Interviewer: The target is an SMI1 / KNR4 family protein from Planctomycetota: MSNEHLPKLLEIPRGGSPPFEGNWRSVEQPLGLALPGSYKTLVDRFGASTWADFLHVLSPFDEEYNLQDVGRQVIEADKVSRSKFPSHYPLPLFPEAGGLLPWAVTDNGDVLYFITRGPADDWPTLIKGPRAPEFEVSFLAPAMLAYRIAAGFYRSTILPEL

The starting minibinder is: SEENKEIMEEALEKAKEIIETVGEFDEEVKETLETIGEIMKLLMKNNPDTEETVEQMKEALERMKKILKKHREKKQ

The predicted pose of the binder on its target:
């Protein structure tokens, strides 16, 4: 998906800070991964954005919805759950190779993860609720996925209709 | 349902054929396709065999076909 679609599709997210001149190199080097260009564009434009007062896109540059801090907390909880229910976690967890890396969270505790295998621009999103083994996968770019969830155009058995 | 299971099994078989078609020429493309194939197997294993799961399987297969088409166009 090209950057030309973001302005037309992103009419209503409520961001934290104004567009931010973040240094993505200083994020990606310690992370050990390049992040998808479309995710970086989303964050560059809107920061850590909140969609439909429900879906919170994480940013490495935001204090509250911080990519690294919230991601670490989510993954730590996932590791505890995996130790008890390993069949619920068939994919690795970041920083394990190809592991799930959180990039958005919902007020219900659902998490949207990149599946970090292969080129970053091709990473799908895995969607998982807090207490169930089921998951969904989306091949939409991050901005389009956020928009469709917020606008009520994303059919899901995990996420509520908005 | 029996019909949904058959559709998903057919999608997995087509995904396997696509992966075998790419061969060893482009390791990055093959890795991407194999990742999608693994996701398809996990969707079928971890989810109920509902119409929603079938649609996700179909979407994954369509993504694989698109990647293969793009790869073949680049080789011209």
């Amino acid at each position: 998906m090209s950057n030309e679609h973001l302005p037309k599709l992103l009419e209503i997210p409520r961001g934290g800070s104004p567009p931010f001149e973040g240094n993505w190199r200083s994020v990606e080097q310690p992370l050990g991964l390049a992040l998808p260009g479309s995710y970086k564009t989303l964050v560059d434009r809107f920061g850590a954005s909140t969609w439909a007062d429900f879906l919170h896109v994480l940013s490495p540059f935001d204090e509250e919805y911080n990519l690294q801090d919230v991601g670490r907390q989510v993954i730590e909880a996932d590791k505890v759950s995996r130790s008890k229910f390993p069949s619920h976690y068939p994919l690795p967890l970041f920083p394990e190779a190809g592991g799930l890396l959180p990039w958005a969270v919902t007020d219900n505790g659902d998490v949207l993860y990149f599946i970090t295998r292969g080129p970053a621009d091709d990473w799908p999103t895995l969607i998982k609720g807090p207490r169930a083994p089921e998951f969904e996968v989306s091949f939409l770019a991050p901005a389009m996925l956020a928009y469709r969830i917020a606008a009520g155009f994303y059919r899901s058995t995990i996420l509520p209709e908005l | 349902s029996e019909e949904n299971k058959e559709i998903m099994e057919e999608a997995l078989e087509k995904a396997k054929e696509i992966i075998e078609t790419v061969g060893e020429f482009d390791e990055e493309v093959k890795e991407t396709l194999e990742t999608i194939g693994e996701i398809m197997k996990l969707l079928m294993k971890n989810n109920p065999d509902t119409e929603e799961t079938v649609e996700q399987m179909k979407e994954a297969l369509e993504r694989m076909k698109k990647i293969l088409k793009k790869h073949r166009e680049k080789k011209q």

Designer: Every structure here, and every gain, loss or tie in binding, is computed rather than measured.

Interviewer: On binder helix 2, Thr35 hydrogen-bonds to target Arg117 and Glu38 salt-bridges it. Ile39 touches target Ile115, Pro124 and Val137, and Asn46 meets target Ser87 and Phe135. What's p.Thr35Gln + p.Glu38Tyr + p.Ile39Met + p.Asn46Val likely to do to binding?

Designer: Likely diminish it greatly. No reliable bound structure emerges, so the cause is unclear.

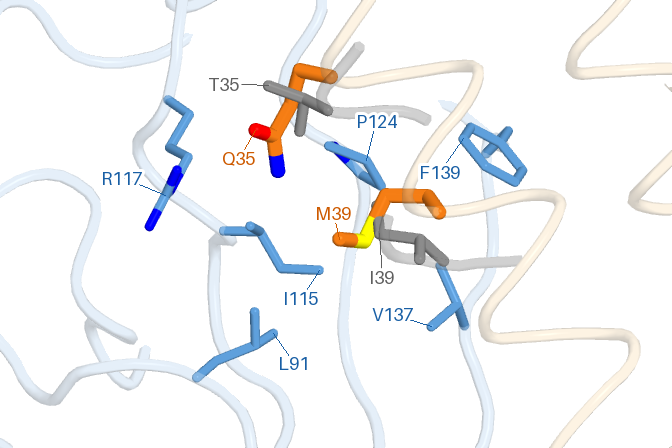
Mutations p.Ile39Met + p.Thr35Gln, old side chains gray and new orange, with target residues including Ile115, Arg117 and Val137 blue. The close-ups each come from a single predicted structure, whose polar contacts are dashed; the discussion ignores those that don't recur across predictions.

Interviewer: Binder Glu28 touches target Pro119, Glu38 pairs with target Arg117, Leu42 covers target Pro90, Leu91 and Phe135, and loop residue Asn47 hydrogen-bonds to that phenylalanine's backbone. Does p.Glu28Arg + p.Glu38Gln + p.Leu42Thr + p.Asn47Ser leave affinity intact?

Designer: No, predicted affinity drops sharply, and the binder's placement is uncertain. Threonine may be too small and polar for that greasy patch.

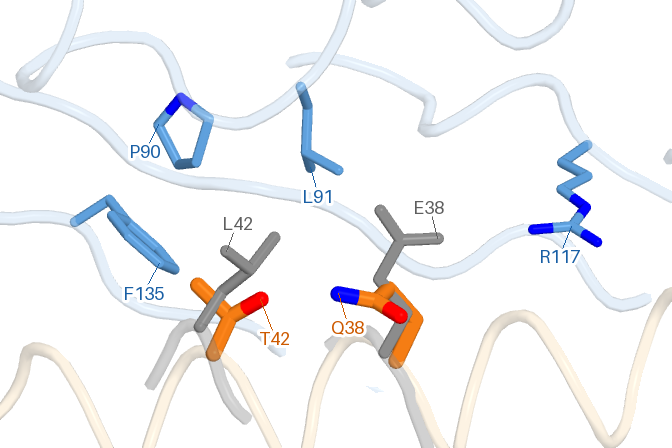
Mutations p.Leu42Thr + p.Glu38Gln with target Pro90, Leu91, Arg117 and Phe135.

Interviewer: Binder Glu28, Thr35, Leu43 and helix 3's Arg63 touch target Pro119, Arg117, Phe135 and Phe139, respectively. Does p.Glu28Tyr + p.Thr35Asp + p.Leu43Thr + p.Arg63Val hurt binding?

Designer: Yes, it hurts predicted binding badly. Asp35 gains a salt bridge to target Arg117 while Glu38 loses its own, and Thr43 only grazes target Val137. Thinner hydrophobic packing may contribute.

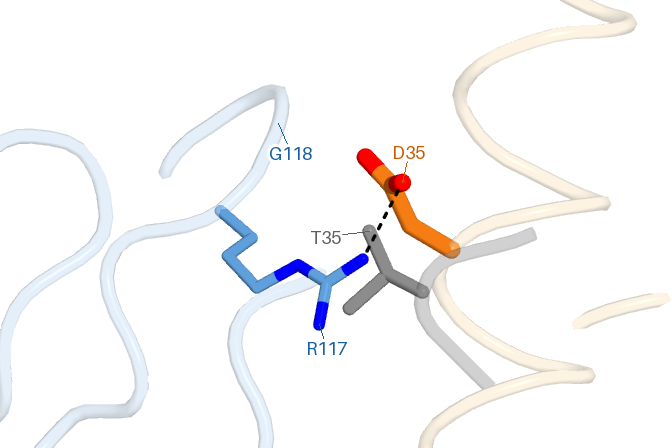
Mutation p.Thr35Asp with target Arg117 and Gly118.

Interviewer: Does p.Glu38Tyr + p.Asn47Leu, giving up the salt bridge to target Arg117 and the backbone bond to target Phe135, compromise recognition?

Designer: No, predicted recognition improves, and this mutant becomes the parent sequence. Tyr38 lies against target Leu91 and Arg117, and Leu47 against target Phe135. Burying nonpolar surface may repay more than the polar contacts, for which water competes.

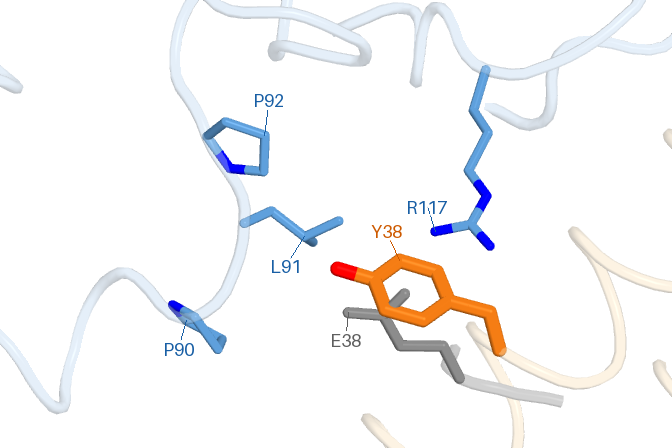
Mutation p.Glu38Tyr with target Pro90, Leu91 and Arg117.

Interviewer: Binder Glu34 grazes target Arg117, Ile36 and Leu47 touch target Phe139 and Phe135, and Gln56 hydrogen-bonds to target Val137's backbone. With p.Glu34Lys + p.Ile36Val + p.Leu47Phe + p.Gln56Asp, would the binder hold on more firmly?

Designer: No, far less firmly in the prediction, with no dependable placement. One possibility is that aspartate cannot reproduce glutamine's bond to the backbone.

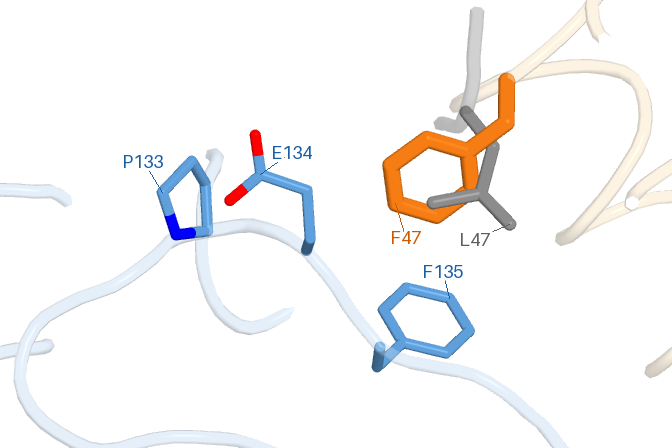
Mutation p.Leu47Phe with target Pro133, Glu134 and Phe135.

Interviewer: Binder Asn46 now touches target Pro90 and Phe135, and Glu52 meets target Thr157. Explain whether p.Asn46Asp + p.Glu52Leu gains or loses affinity.

Designer: It loses much of its predicted affinity. Asp46 keeps only target Phe135, and Leu52 shifts to target Arg155 and Ser156. A negative charge beside that nonpolar ring may be costly.

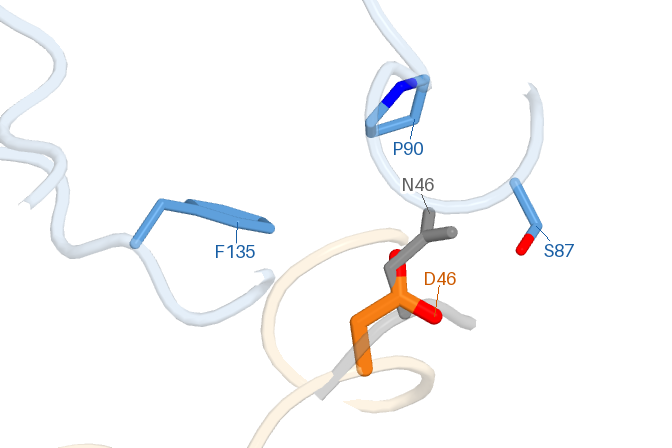
Mutation p.Asn46Asp with target Ser87, Pro90 and Phe135.

Interviewer: Binder Ile39 sits in the patch around target Val137, Leu42 and Leu47 touch target Leu91 and Phe135, and Arg63 salt-bridges target Asp122. What's p.Ile39Pro + p.Leu42Trp + p.Leu47Gly + p.Arg63Met likely to do to binding?

Designer: Likely diminish it severely, and no convincing complex forms. Proline probably distorts helix 2, while glycine leaves no side chain for packing.

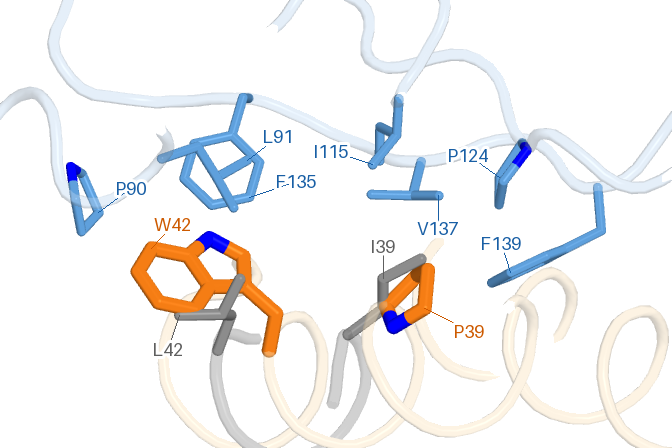
Mutations p.Ile39Pro + p.Leu42Trp with target Leu91, Ile115, Phe135 and Val137.

Interviewer: Binder Glu31 skims target Gly118 and Pro119, and Tyr38 touches target Leu91 and Arg117. Does p.Glu31Phe + p.Tyr38Trp leave affinity intact?

Designer: No, computed affinity drops steeply. Phe31 rests on target Gly118 and Trp38 keeps tyrosine's partners, so the contacts don't explain the loss.

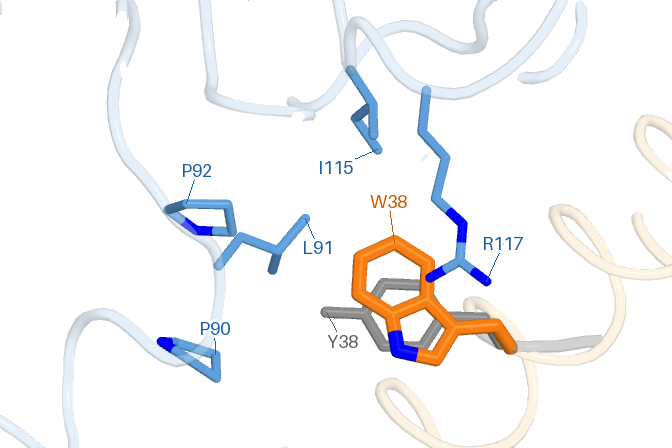
Mutation p.Tyr38Trp with target Leu91, Ile115 and Arg117.

Interviewer: Binder Asn46 touches target Pro90 and Phe135, and Arg63 engages target Asp122 and Phe139. Does p.Asn46Gln + p.Arg63Tyr hurt binding?

Designer: Yes, it hurts modelled binding. Gln46 only brushes target Phe135. Tyr63 keeps target Phe139 but trades the salt bridge for a bond to target Asp122's backbone. Looser packing or the lost charge pair could be responsible.

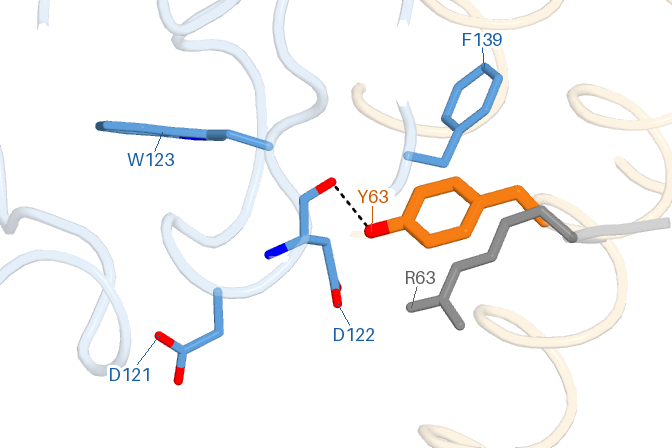
Mutation p.Arg63Tyr with target Asp122, Trp123 and Phe139.

Interviewer: Binder Ile39, Leu42 and Asn46 cover the patch spanning target Val137, Leu91 and Phe135, which Leu43 hardly reaches. Does p.Ile39Val + p.Leu42Ile + p.Leu43Ile + p.Asn46His compromise recognition?

Designer: No, predicted recognition improves, giving a new parent sequence. Val39 and Ile43 meet target Val137, while Ile42 and His46 meet target Pro90 and Phe135. These shapes may fit the nonpolar surface better, though no single mutation can take the credit.

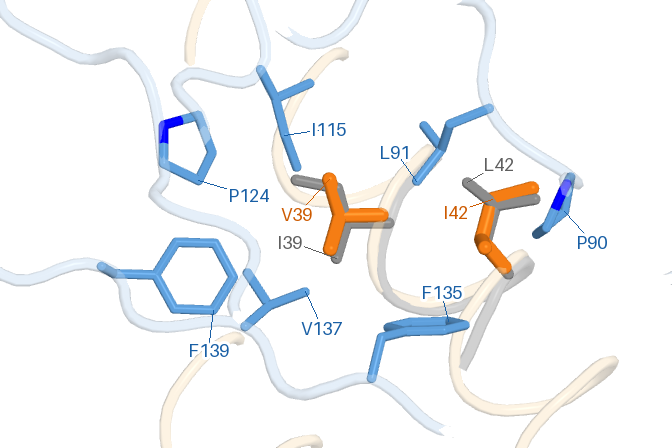
Mutations p.Ile39Val + p.Leu42Ile with target Pro90, Phe135 and Val137.

Interviewer: Binder Thr32 hydrogen-bonds to target Asp122, Tyr38 touches target Leu91 and Arg117, Glu52 meets target Thr157, and Glu55 has no steady partner. With p.Thr32Ser + p.Tyr38Leu + p.Glu52Ser + p.Glu55Arg, would the binder hold on more firmly?

Designer: Yes, a firmer hold is predicted, and all four enter the parent sequence. Ser32 keeps the hydrogen bond, Leu38 stays on target Arg117, and Ser52 makes little contact. Arg55 nears target Arg155, normally a repulsion. The gain may arise elsewhere, as binder Ile42 and Ile67 pick up target Leu91 and Asp122, respectively.

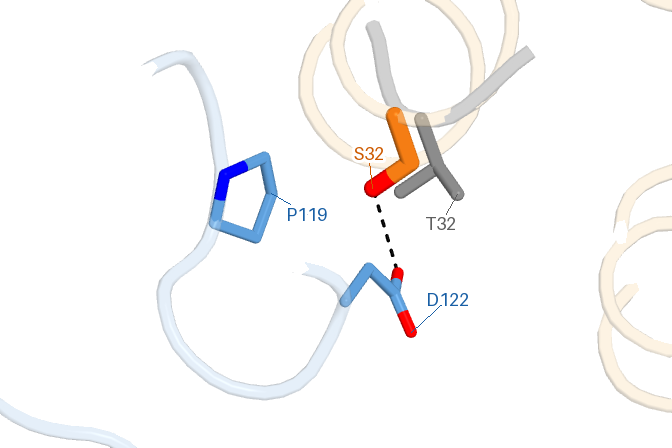
Mutation p.Thr32Ser with target Pro119 and Asp122.

Interviewer: Binder Leu47 touches target Phe135, and Arg55 sits near target Arg155. Explain whether p.Leu47Phe + p.Arg55Gly gains or loses affinity.

Designer: It loses predicted affinity heavily, although Phe47 touches target Glu134 and Phe135 and the like-charge pairing disappears. The contacts don't account for this, but glycine may destabilize helix 3.

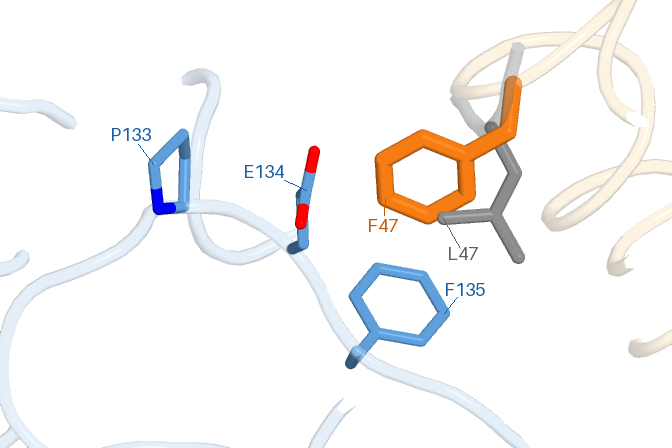
Mutation p.Leu47Phe with target Pro133, Glu134 and Phe135.

Interviewer: Binder Leu38 rests on target Arg117, and Glu59 grazes target Phe139. What's p.Leu38Tyr + p.Glu59Asp likely to do to binding?

Designer: Likely nothing, so the parent sequence stays. Tyr38 adds target Leu91, and Asp59 remains marginal. Leucine and tyrosine seem to serve similarly here.

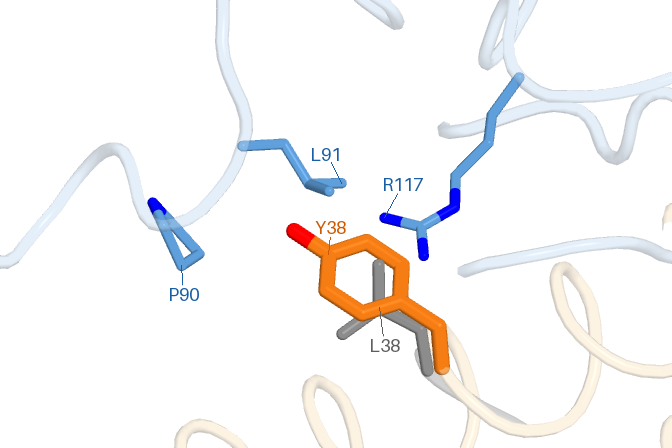
Mutation p.Leu38Tyr with target Pro90, Leu91 and Arg117.

Interviewer: Binder Leu38, Ile43, Arg55 and Ala60 face target Arg117, Val137, Arg155 and Phe139, respectively. Does p.Leu38Phe + p.Ile43Phe + p.Arg55Asp + p.Ala60Phe leave affinity intact?

Designer: No, expected affinity drops sharply. Each ring reaches more of the target, but Asp55 finds no partner, binder His46 loses target Phe135, and binder Arg63 loses its salt bridge. The added bulk may wedge the surfaces apart.

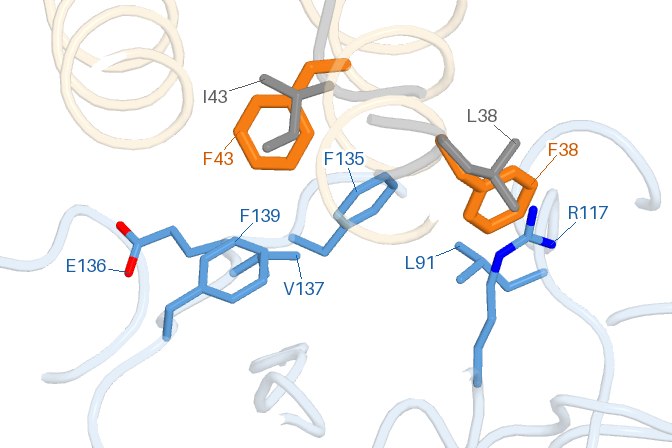
Mutations p.Ile43Phe + p.Leu38Phe with target Leu91, Arg117, Phe135 and Val137.

Interviewer: Binder Glu28, Ser32 and Ile36 contact target Pro119, Asp122 and Phe139, respectively, and His46 spans target Pro90 and Phe135. Does p.Glu28Tyr + p.Ser32Gly + p.Ile36Val + p.His46Ala hurt binding?

Designer: Yes, it greatly hurts predicted binding. Tyr28 and Val36 keep their partners, but Gly32 loses the hydrogen bond and Ala46 loses target Pro90. Trimming those two side chains plausibly contributes.

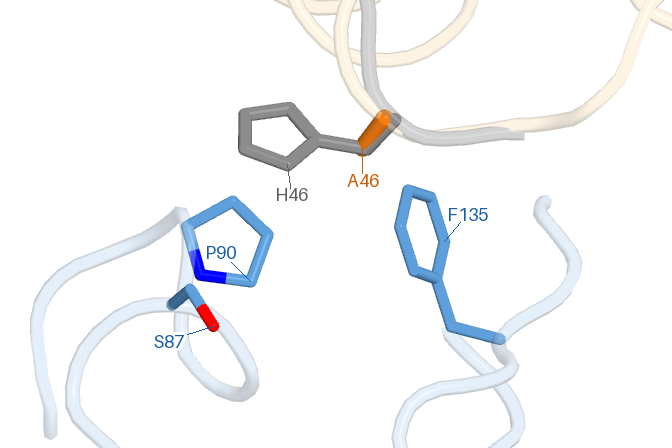
Mutation p.His46Ala with target Ser87, Pro90 and Phe135.

Interviewer: Binder Glu28 touches target Pro119, His46 and Leu47 share target Phe135, and Ala60 meets target Phe139. Does p.Glu28Ser + p.His46Tyr + p.Leu47Lys + p.Ala60Met compromise recognition?

Designer: Yes, modelled recognition is badly compromised. Ser28 loosens, though the others keep their partners and Lys47 bonds to target Phe135's backbone. Binder Ile43 and Gln56 both lose target Val137, perhaps because Met60 needs more room.

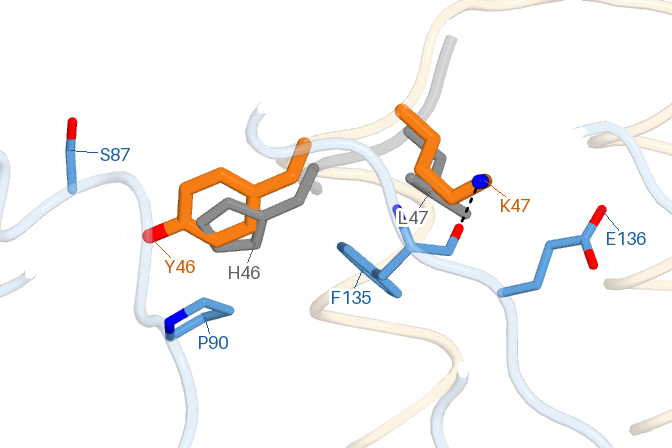
Mutations p.His46Tyr + p.Leu47Lys with target Pro90, Phe135 and Glu136.

Interviewer: Binder Ile43 touches target Val137, and Ala60 target Phe139. With p.Ile43Tyr + p.Ala60Val, would the binder hold on more firmly?

Designer: No, a far weaker hold is predicted. Both keep their partners and Tyr43 adds target Phe135, but binder Gln56 loses target Glu136 and its bond to target Val137. Crowding is again plausible.

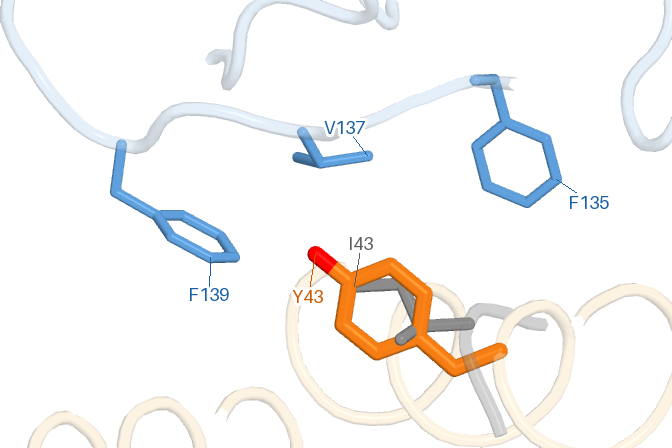
Mutation p.Ile43Tyr with target Phe135, Val137 and Phe139.

Interviewer: Binder Val39 touches target Val137 and shares target Phe139 with Ala60. Explain whether p.Val39Glu + p.Ala60Gly gains or loses affinity.

Designer: It loses a great deal of predicted affinity, leaving no trustworthy bound structure. Burying glutamate in a hydrophobic patch is probably costly, and glycine may loosen the helix.

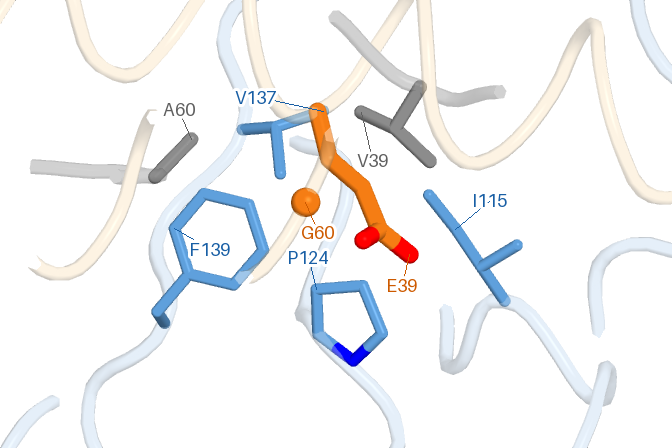
Mutations p.Val39Glu + p.Ala60Gly with target Ile115, Pro124, Val137 and Phe139.

Interviewer: Binder Leu38, Ile43, Leu47 and Arg55 face target Arg117, Val137, Phe135 and Arg155, respectively. What's p.Leu38Gln + p.Ile43Leu + p.Leu47Met + p.Arg55Lys likely to do to binding?

Designer: Likely diminish it. Met47 touches target Glu134 and Phe135, but Gln38, Leu43 and Lys55 make only glancing contact, suggesting a looser fit.

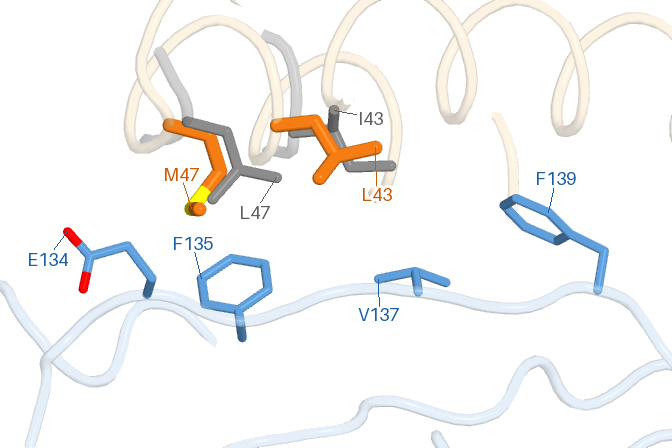
Mutations p.Ile43Leu + p.Leu47Met with target Glu134, Phe135 and Val137.

Interviewer: Which mutant comes out best overall?

Designer: The current parent sequence, predicted to bind far better than the start. It carries p.Thr32Ser + p.Glu38Leu + p.Ile39Val + p.Leu42Ile + p.Leu43Ile + p.Asn46His + p.Asn47Leu + p.Glu52Ser + p.Glu55Arg.

Its sequence is: SEENKEIMEEALEKAKEIIETVGEFDEEVKESLETIGLVMKIIMKHLPDTESTVRQMKEALERMKKILKKHREKKQ

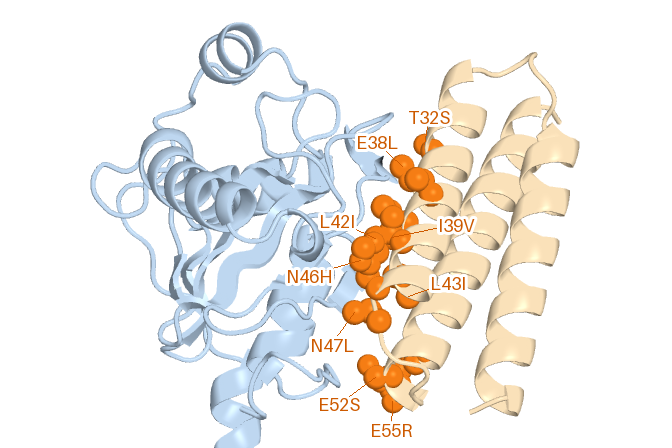
The whole final complex, target pale blue and binder pale orange, with side chains that differ from the start as orange spheres.

Interviewer: What does this target want from a binder?

Designer: The predictions favor a closely fitted nonpolar stripe along helix 2 and the following loop. That means branched aliphatic side chains at binder positions 36, 39 and 43 against target Val137 and Phe139, and Ile42, His46 and Leu47 over target Pro90, Leu91 and Phe135. Position 38 takes leucine or tyrosine against target Arg117, with no salt bridge needed.

Around that stripe, the favored designs keep polar anchors: small hydroxyl side chains at binder positions 32 and 35 for target Asp122 and Arg117, Gln56 for target Val137's backbone, and Arg63 for target Asp122's charge. Position 60 stays alanine against target Phe139.

The predictions disfavor mutants with extra bulk at 43 and 60, acids at 39 or 46, or proline or glycine in the helices, and added contacts alone promise no gain. Since the mutations all come in groups, each of these preferences is an inference.